Q: The target is a DUF2288 domain-containing protein from Gammaproteobacteria: MTGSDETLYAKLLGETAAIGWAELQPFFARGALLWVAPALDLVEVAQAVAEDDGEKVGAWMRGGALGKIEDALAEDLVARDPPLWAVVVAPWVLVQERDLGQGARH

The starting binder is a nanobody: QLQLVESGGGLVQAGGSMRLSCAASGFTDISSMGWHRQAPGKQRELVAKIGNGKTYYDDSVKGRFTISRDNTKNTVYLQMNSLKVEDTAVYYCAALVVGTDSFKIYWGQGTQVTVSS

Computed backbone of the complex, before any changes:
């Protein structure tokens, strides 16, 4: 998983986009968005999802670090329109709000 | 074929100005365009973005850089004024295309900007 998967990590990092809530709303409407807590590495989470690592993904979801976006959070994102980072791991779109450059950090 | 072609980089003295251009060809529906930069040994960072009636600027460039877009040519520009040595980086044009089930970001090859003291 570690050094041998650096190619997948780099690919997902390059596919991570700075994006606004308005562009994400259609994905929200279909229930495709997963919110990633700021303490997690968005690309690491994306890699775990792409690899079907049920233990990691399940632990994050049970712990509240990964989950669907509820209406209250969506309303907050509309009002604040903060910088977001997102990456597609079909059928999901993983999205995170962090300090600028967090999606590009290693 | 989808293409982003950057131009305008080069060497400039601190305090000077430079304008980058990025022409997008082959795209039918671009949601937003922007500029990222990467200094040696550092992570790529978002510098400025334009789309959906809004602009965004990183705090380190606010008031010095201006992003603009000519939709008739599908071209984005970055006007960089009051340049500092810390602005030295490879600047990448990016285009975001949002589809029905996904989105994709496209990258240019990058253009070097070097600011000398």
């Amino acid at each position: 998983m570690t050094g041998s998967d650096e190619t997948l990590y780099a690919k997902l990092l390059g596919e991570t986009a700075a994006i606004g809530w308005a562009e994400l709303q259609p994905f929200f409407a279909r229930g495709a968005l997963l919110w990633v807590a700021p303490a997690l590495d968005l690309v690491e989470v994306a890699q775990a999802v792409a690899e079907d690592d049920g233990e990691k993904v399940g632990a994050w979801m049970r712990g509240g670090a990964l989950g669907k976006i509820e209406d209250a959070l969506a309303e907050d994102l509309v009002a604040r329109d903060p910088p977001l980072w997102a990456v597609v791991v079909a059928p999901w779109v993983l999205v995170q709000e962090r300090d600028l450059g967090q999606g590009a950090r290693h | 074929q989808l293409q982003l072609v950057e131009s305008g980089g080069g060497l400039v003295q601190a305090g000077g100005s430079m304008r980058l251009s990025c022409a997008a060809s082959g795209f039918t529906d671009i949601s937003s365009m922007g500029w990222h930069r990467q200094a040696p040994g550092k992570q790529r960072e978002l510098v400025a973005k334009i789309g959906n009636g809004k602009t965004y600027y990183d705090d380190s460039v606010k008031g010095r850089f201006t992003i603009s877009r000519d939709n008739t040519k599908n071209t984005v520009y970055l006007q960089m004024n009051s340049l500092k040595v810390e602005d030295t980086a490879v600047y990448y044009c990016a285009a975001l295309v949002v589809g029905t089930d996904s989105f994709k970001i496209y990258w240019g090859q990058g253009t070097q900007v070097t600011v000398s003291s």

Where do they meet?

A: The site spans target helix residues Leu13 to Glu15, Glu23, Phe27 and Arg30, strand residues Ala17 to Ile19, Trp85 to Val88 and Val93, and loop residues including Asp81 and Pro83. The binder's CDR3 lies across the strands and Phe27, CDR1 and CDR2 meet Glu23, and framework Leu46 and Trp107 also make contact. Numbering is sequential along each chain, with no antibody scheme. All structures and binding outcomes here are computed, not measured.

Q: What does D101G/F103L do in CDR3?

A: Binder Asp101 only grazes target Phe27 and Arg30, while Phe103 nestles among Ala17, Ile19, Phe27, Ala86, Val87, Val88 and Val93. The mutant ranks far lower than the starting design, which remains the incumbent. It has no reliable pose. Leucine may underfill that hydrophobic pocket and glycine may loosen the loop, but this pair cannot separate the effects.

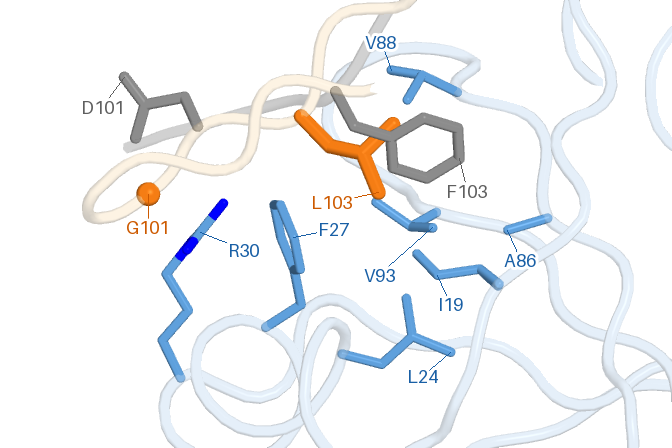
F103L and D101G, with old side chains gray, new ones orange, and target residues including Ile19, Phe27 and Arg30 blue. Dashes in these pictures mark polar contacts in a single prediction; some don't hold up in repeat predictions, and the text doesn't count them.

Q: What about N52H in CDR2?

A: Binder Asn52 rests against target Glu23 and hydrogen-bonds to it. Histidine comes out ahead in the prediction, making this mutant the incumbent. His52 makes the same kinds of contact, so these do not explain the gain, though its ring may fit the glutamate better.

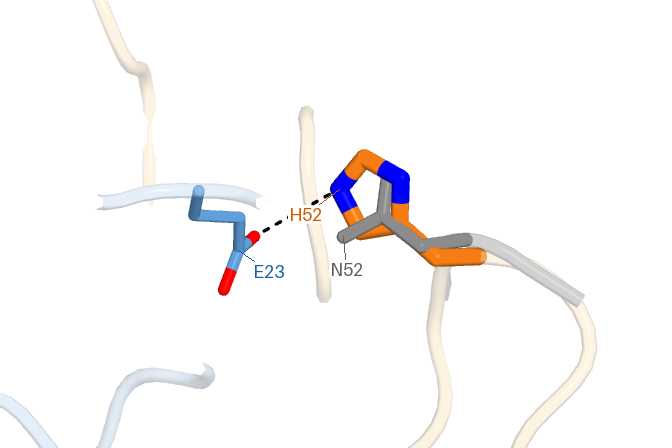
N52H beside target Glu23.

Q: How does S102D/I105T fare?

A: In CDR3, Ser102 touches target Val88, and Ile105 lies against Glu15 and Ala17. The pair is predicted to bind much worse than the incumbent, and no dependable complex emerges. A negative charge beside nonpolar Val88 could be costly, although threonine's share is unknown.

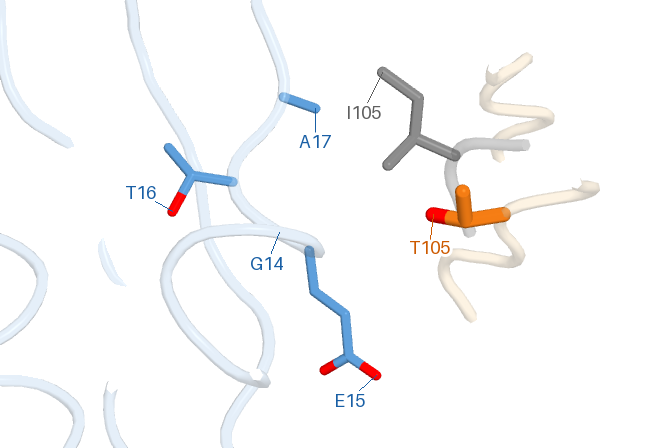
I105T with target Gly14, Glu15, Thr16 and Ala17.

Q: And K54G/F103L?

A: Lys54 in CDR2 forms a salt bridge with target Asp81, and binder Phe103 occupies the hydrophobic pocket. By the model, this mutant is far less likely to bind. Its placement is uncertain. It removes both a charge and an aromatic ring, and either loss might contribute.

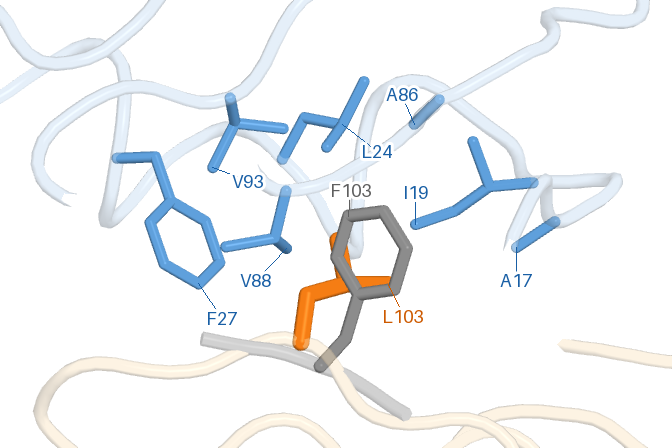
F103L among target residues including Ile19, Phe27 and Val88.

Q: What happens with H52N/T100D?

A: Binder His52 touches and hydrogen-bonds to target Glu23, while Thr100 in CDR3 bonds through its backbone to Arg30. The mutant ranks lower, so the incumbent stays. Both hydrogen bonds survive, but Asn52 no longer presses against Glu23. Undoing the earlier histidine gain probably accounts for some of the drop, leaving aspartate's effect unclear.

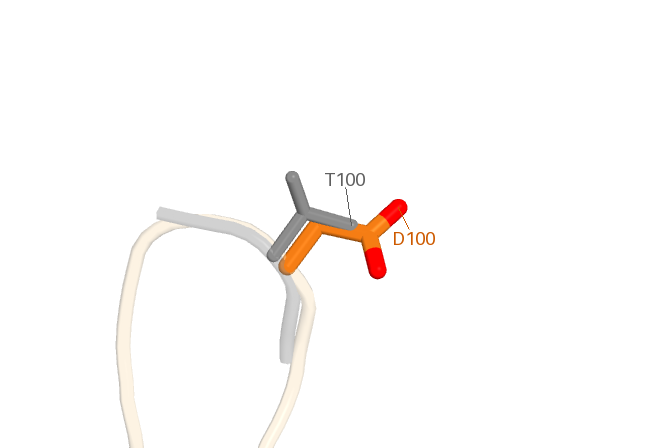
T100D, with no target residue near enough to draw.

Q: What does K49A do?

A: In the incumbent, Lys49 of CDR2 only brushes target Ala18, Ile19, Gly20 and Glu23. Alanine is expected to hurt greatly. Ala49 skims Ala18, binder Ser32 loses its hydrogen bond to Glu23, and binder Tyr56 gains contact with target Arg98. Such faint direct contacts explain little, so the effect may be indirect, through how neighboring residues sit.

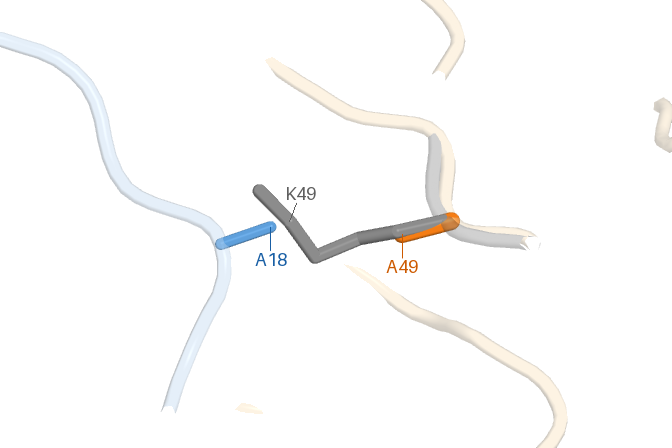
K49A near target Ala18, with the old binder laid onto the new pose.

Q: And T100A?

A: Binder Thr100 makes a backbone hydrogen bond to target Arg30. The mutant ranks about level with the incumbent and is not carried forward. Ala100 keeps the bond, which plausibly explains the tolerance, since a main-chain interaction needs no particular side chain.

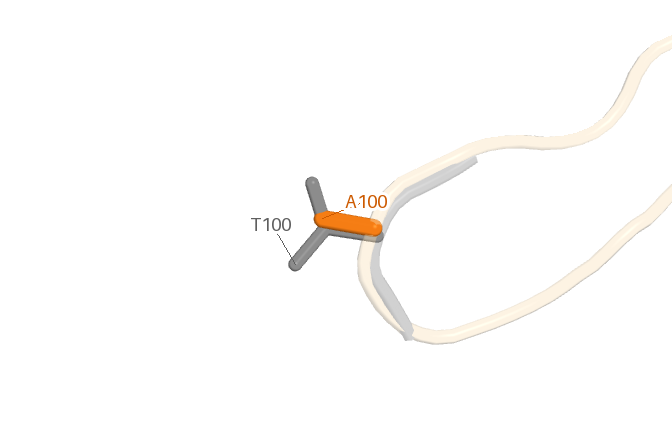
T100A, with no target residue within drawing distance.

Q: How about K54H/V98K?

A: Binder Lys54 pairs with target Asp81, and Val98 in CDR3 leans on Phe27. This combination comes out far behind in the prediction, without a trustworthy pose. Histidine is mostly uncharged at neutral pH, and lysine brings a charge to a nonpolar contact, so either could be responsible.

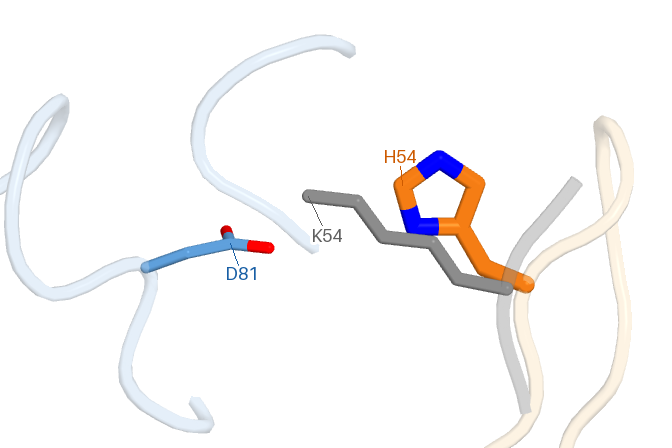
K54H near target Asp81, with the mutant laid onto the earlier pose.

Q: What comes of F103V/I105R?

A: Binder Phe103 sits between target Phe27 and the strands, and Ile105 contacts Glu15 and Ala17. Predicted binding is much worse, and the nanobody cannot be placed with confidence. Valine probably reaches too little of the pocket, while arginine's contribution cannot be separated out.

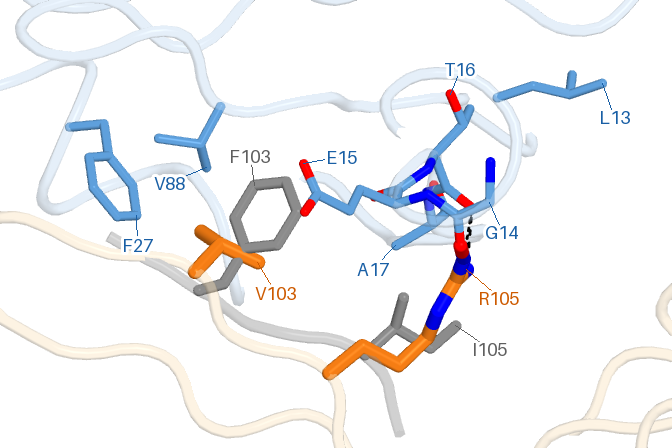
F103V and I105R with target Leu13 through Ala17, Phe27 and Val88.

Q: What about S32A/K54F?

A: Ser32 in CDR1 hydrogen-bonds to target Glu23, and binder Lys54 bridges to Asp81. The mutant ranks far lower and yields no convincing arrangement. Neither new side chain can donate a hydrogen bond, so these target acids may be left without suitable partners.

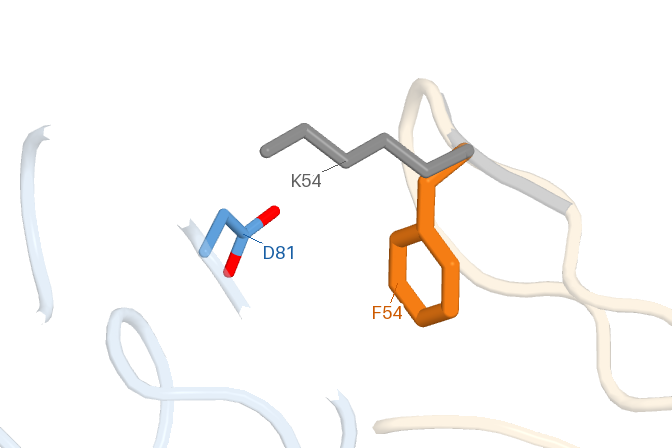
K54F near target Asp81, with the mutant overlaid on the earlier pose.

Q: And K54Y/Y56V, both in CDR2?

A: Binder Lys54 pairs with target Asp81, while Tyr56 lies against Pro83. Together the mutations are expected to hurt badly, and the new contacts are uncertain. Aromatic rings often sit well on proline, so valine might sacrifice that fit, while tyrosine at 54 supplies no positive charge.

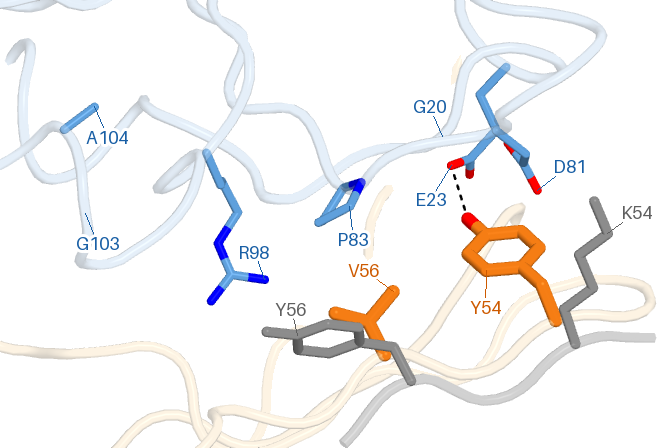
K54Y and Y56V with target residues including Asp81, Pro83 and Arg98.

Q: What does F103L do by itself?

A: Binder Phe103 touches the target pocket lined by Ile19, Phe27, Val88 and their neighbors. With leucine, the nanobody is far less likely to bind, by the model, and has no reliable pose. This mutation alone is therefore enough for a large drop, which leaves its earlier partners, D101G and K54G, unjudged. Hydrophobicity seems insufficient here, and the pocket probably favors a large, flat ring.

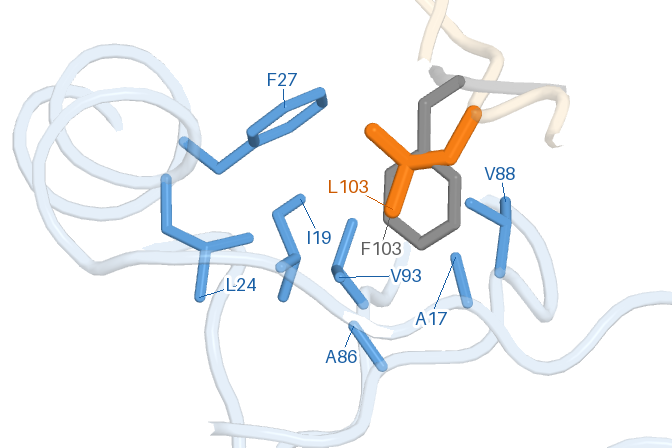
F103L surrounded by target residues including Ala17, Ile19, Phe27 and Val93.

Q: And K54E by itself?

A: Binder Lys54 offers its positive charge to target Asp81. The reversal comes out far behind in the prediction, with no settled placement. Glutamate would put like charges together, so repulsion is a likely cause. That does not establish that the salt bridge itself is indispensable.

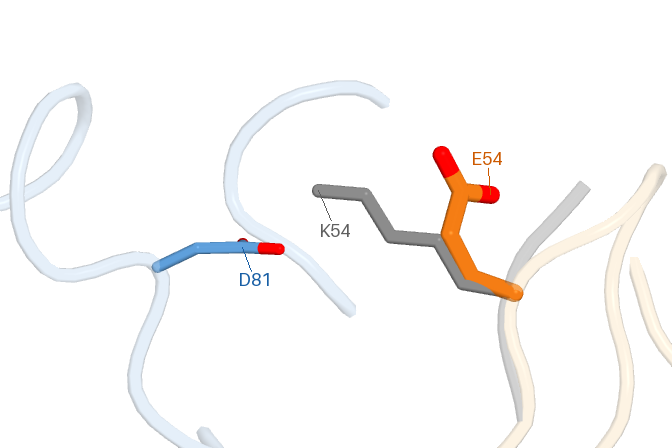
K54E near target Asp81, with the mutant superposed on the earlier pose.

Q: How does S32I/S102R compare?

A: Binder Ser32 hydrogen-bonds to target Glu23, and Ser102 sits against Val88. The mutant is predicted to bind much worse, and its geometry is unresolved. Both replacements are much bulkier than serine and might crowd the interface, and isoleucine also lacks the bonding hydroxyl.

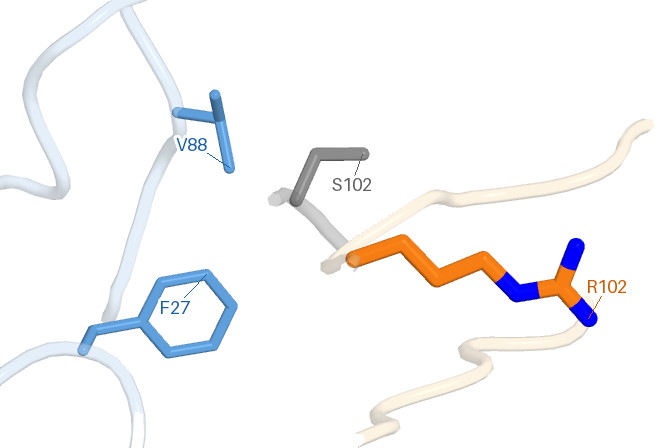
S102R with target Phe27 and Val88.

Q: What about D58E/L96Q?

A: Asp58 in CDR2 has no consistent target contact, while Leu96 in CDR3 rests on target Ile19. This mutant ranks far lower. It adopts a different pose, in which Gln96 hydrogen-bonds to target Asp52 and Trp92 and Glu58 still lacks a steady partner. Losing the nonpolar contact is the likelier cause, though it is not isolated. New hydrogen bonds need not mean a better design.

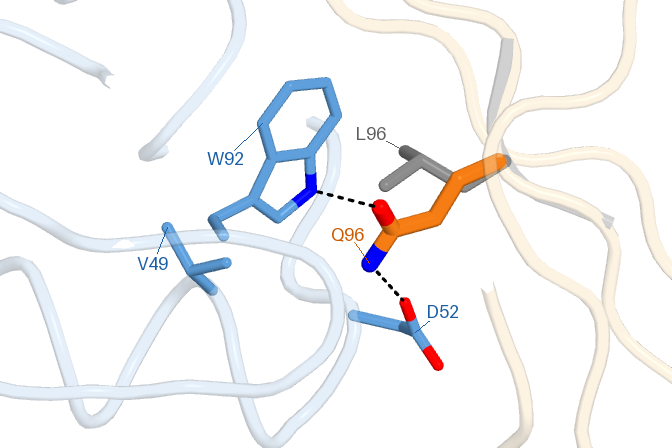
L96Q with target Val49, Asp52 and Trp92, with the old binder laid onto the new pose.

Q: And L96W?

A: This also replaces the binder leucine that meets target Ile19. Tryptophan is expected to hurt severely, and no credible pose results. Its ring system is largely nonpolar but may be too big for the space.

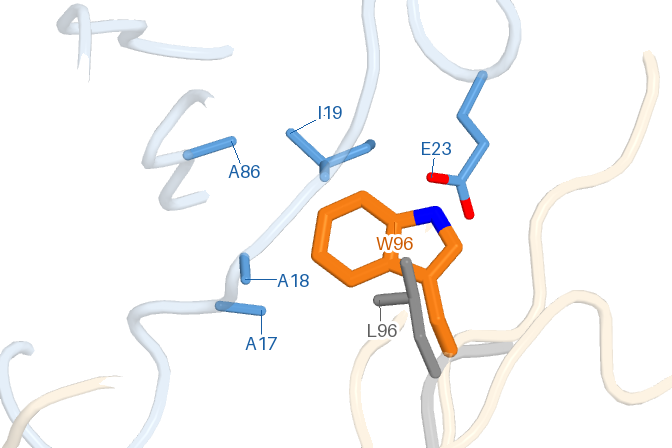
L96W among target Ala17, Ala18, Ile19, Glu23 and Ala86.

Q: What happens with S32N/I105Q?

A: Binder Ser32 bonds to target Glu23, and Ile105 lies along Glu15 and Ala17. The pair comes out ahead in the prediction and joins N52H in the new incumbent. The pose shifts: Asn32 touches Ala17 and Ala18 and hydrogen-bonds to the Ala18 backbone, while Gln105 bonds to the Gly14 backbone. Framework His36, Gln43 and Leu46 gain contacts with target Gly14, Thr7 and Leu13, respectively.

Meanwhile, binder Leu46 leaves Trp85, His52 stops pressing on Glu23, and Lys54 loses its salt bridge. Amide side chains can both donate and accept hydrogen bonds, which may suit this accessible target backbone, but neither mutation can be credited alone.

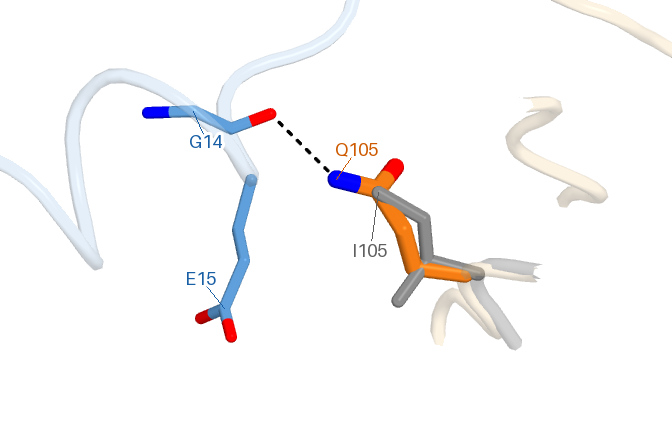
I105Q beside target Gly14 and Glu15, with the old binder overlaid on the new pose.

Q: How does K49N/D101I fare?

A: Binder Lys49 now hydrogen-bonds to the backbone of target Gly14 and Thr16, and Asp101 hardly reaches Phe27 and Arg30. The mutant ranks higher and becomes the incumbent. In another shifted pose, Ile101 lies against Arg30 and Asn49 just grazes Ala18. Binder Ser31 gains contact with Glu23, Asn32 trades its packing against Ala17 and Ala18 for a Glu23 hydrogen bond, Leu46 returns to Trp85, and His36 leaves Gly14. Isoleucine may suit the nonpolar stem of arginine, and asparagine may let the binder resettle, but their shares are unknown.

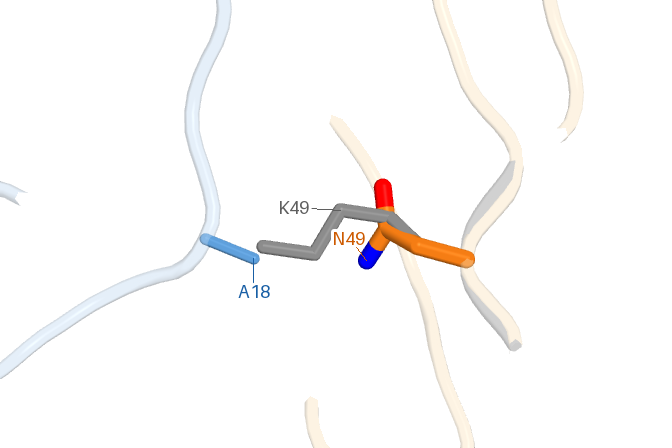
K49N near target Ala18, with the old binder superposed on the new pose.

Q: What does N32G/L96K do?

A: Binder Asn32 hydrogen-bonds to target Glu23 and the Ala18 backbone, and Leu96 contacts Ala17 and Ile19. The mutant is predicted to bind far worse than the incumbent and cannot be placed reliably. Glycine removes the bonding amide and lysine brings a charge to a nonpolar patch, so either could explain the drop.

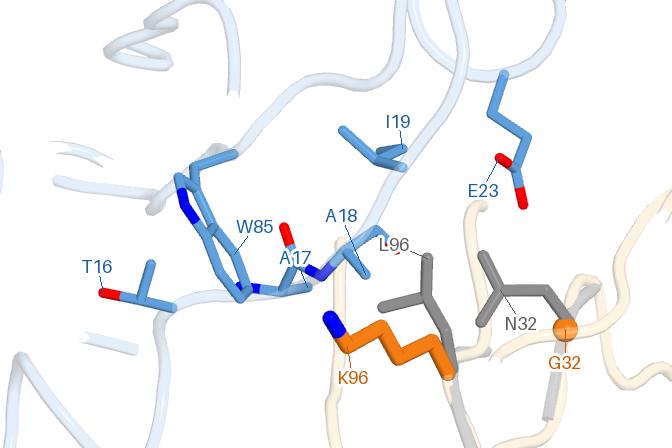
L96K and N32G near target Ala17, Ala18, Ile19 and Glu23, with the mutant laid onto the earlier pose.

Q: Which design is best overall?

A: The incumbent carrying S32N/K49N/N52H/D101I/I105Q ranks far higher than the start: QLQLVESGGGLVQAGGSMRLSCAASGFTDISNMGWHRQAPGKQRELVANIGHGKTYYDDSVKGRFTISRDNTKNTVYLQMNSLKVEDTAVYYCAALVVGTISFKQYWGQGTQVTVSS

Its interface is predicted with confidence. In this final model, binder Lys54 again forms a salt bridge with target Asp81, His52 again rests on Glu23, Tyr56 hydrogen-bonds to Asp99, and Gln105 touches Ala17 and bonds to the Thr16 backbone.

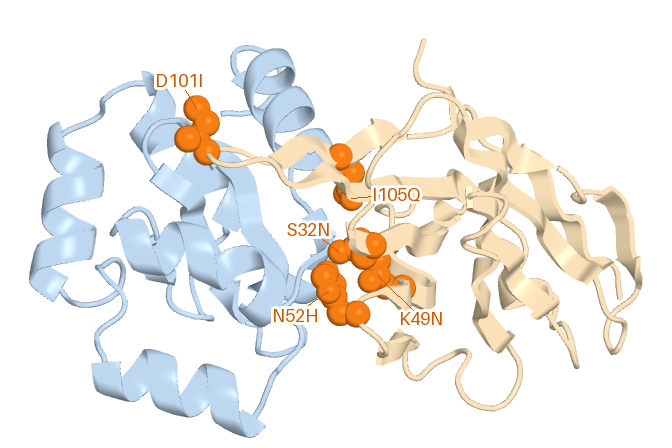
The whole final complex, with the target pale blue, the binder pale orange, and side chains that differ from the start as orange spheres.

Q: What does this target want from a binder?

A: The predictions favor a closely fitted hydrophobic center, with binder Phe103 in the pocket around target Ile19, Phe27 and Val88, and medium-sized Leu96 on Ile19. Binder Val98 on Phe27 and Tyr56 on Pro83 persist too, though neither is tested alone.

Around that center, they favor hydrogen-bonding side chains at binder positions 31, 32 and 52 facing target Glu23, with histidine preferred over asparagine at 52, and lysine at 54 near Asp81. Binder Asn32 and Gln105, which reach the target backbone, are favored as a pair, as are Asn49 and Ile101. Position 100 bonds through its backbone and tolerates alanine.

The single mutations argue against shrinking binder Phe103, enlarging Leu96 to tryptophan, putting an acid at 54, or cutting position 49 down to alanine. Less certainly, because the evidence comes from pairs, the predictions disfavor polar residues at 96, charges at 98 or 102, and side chains at 32 that cannot hydrogen-bond.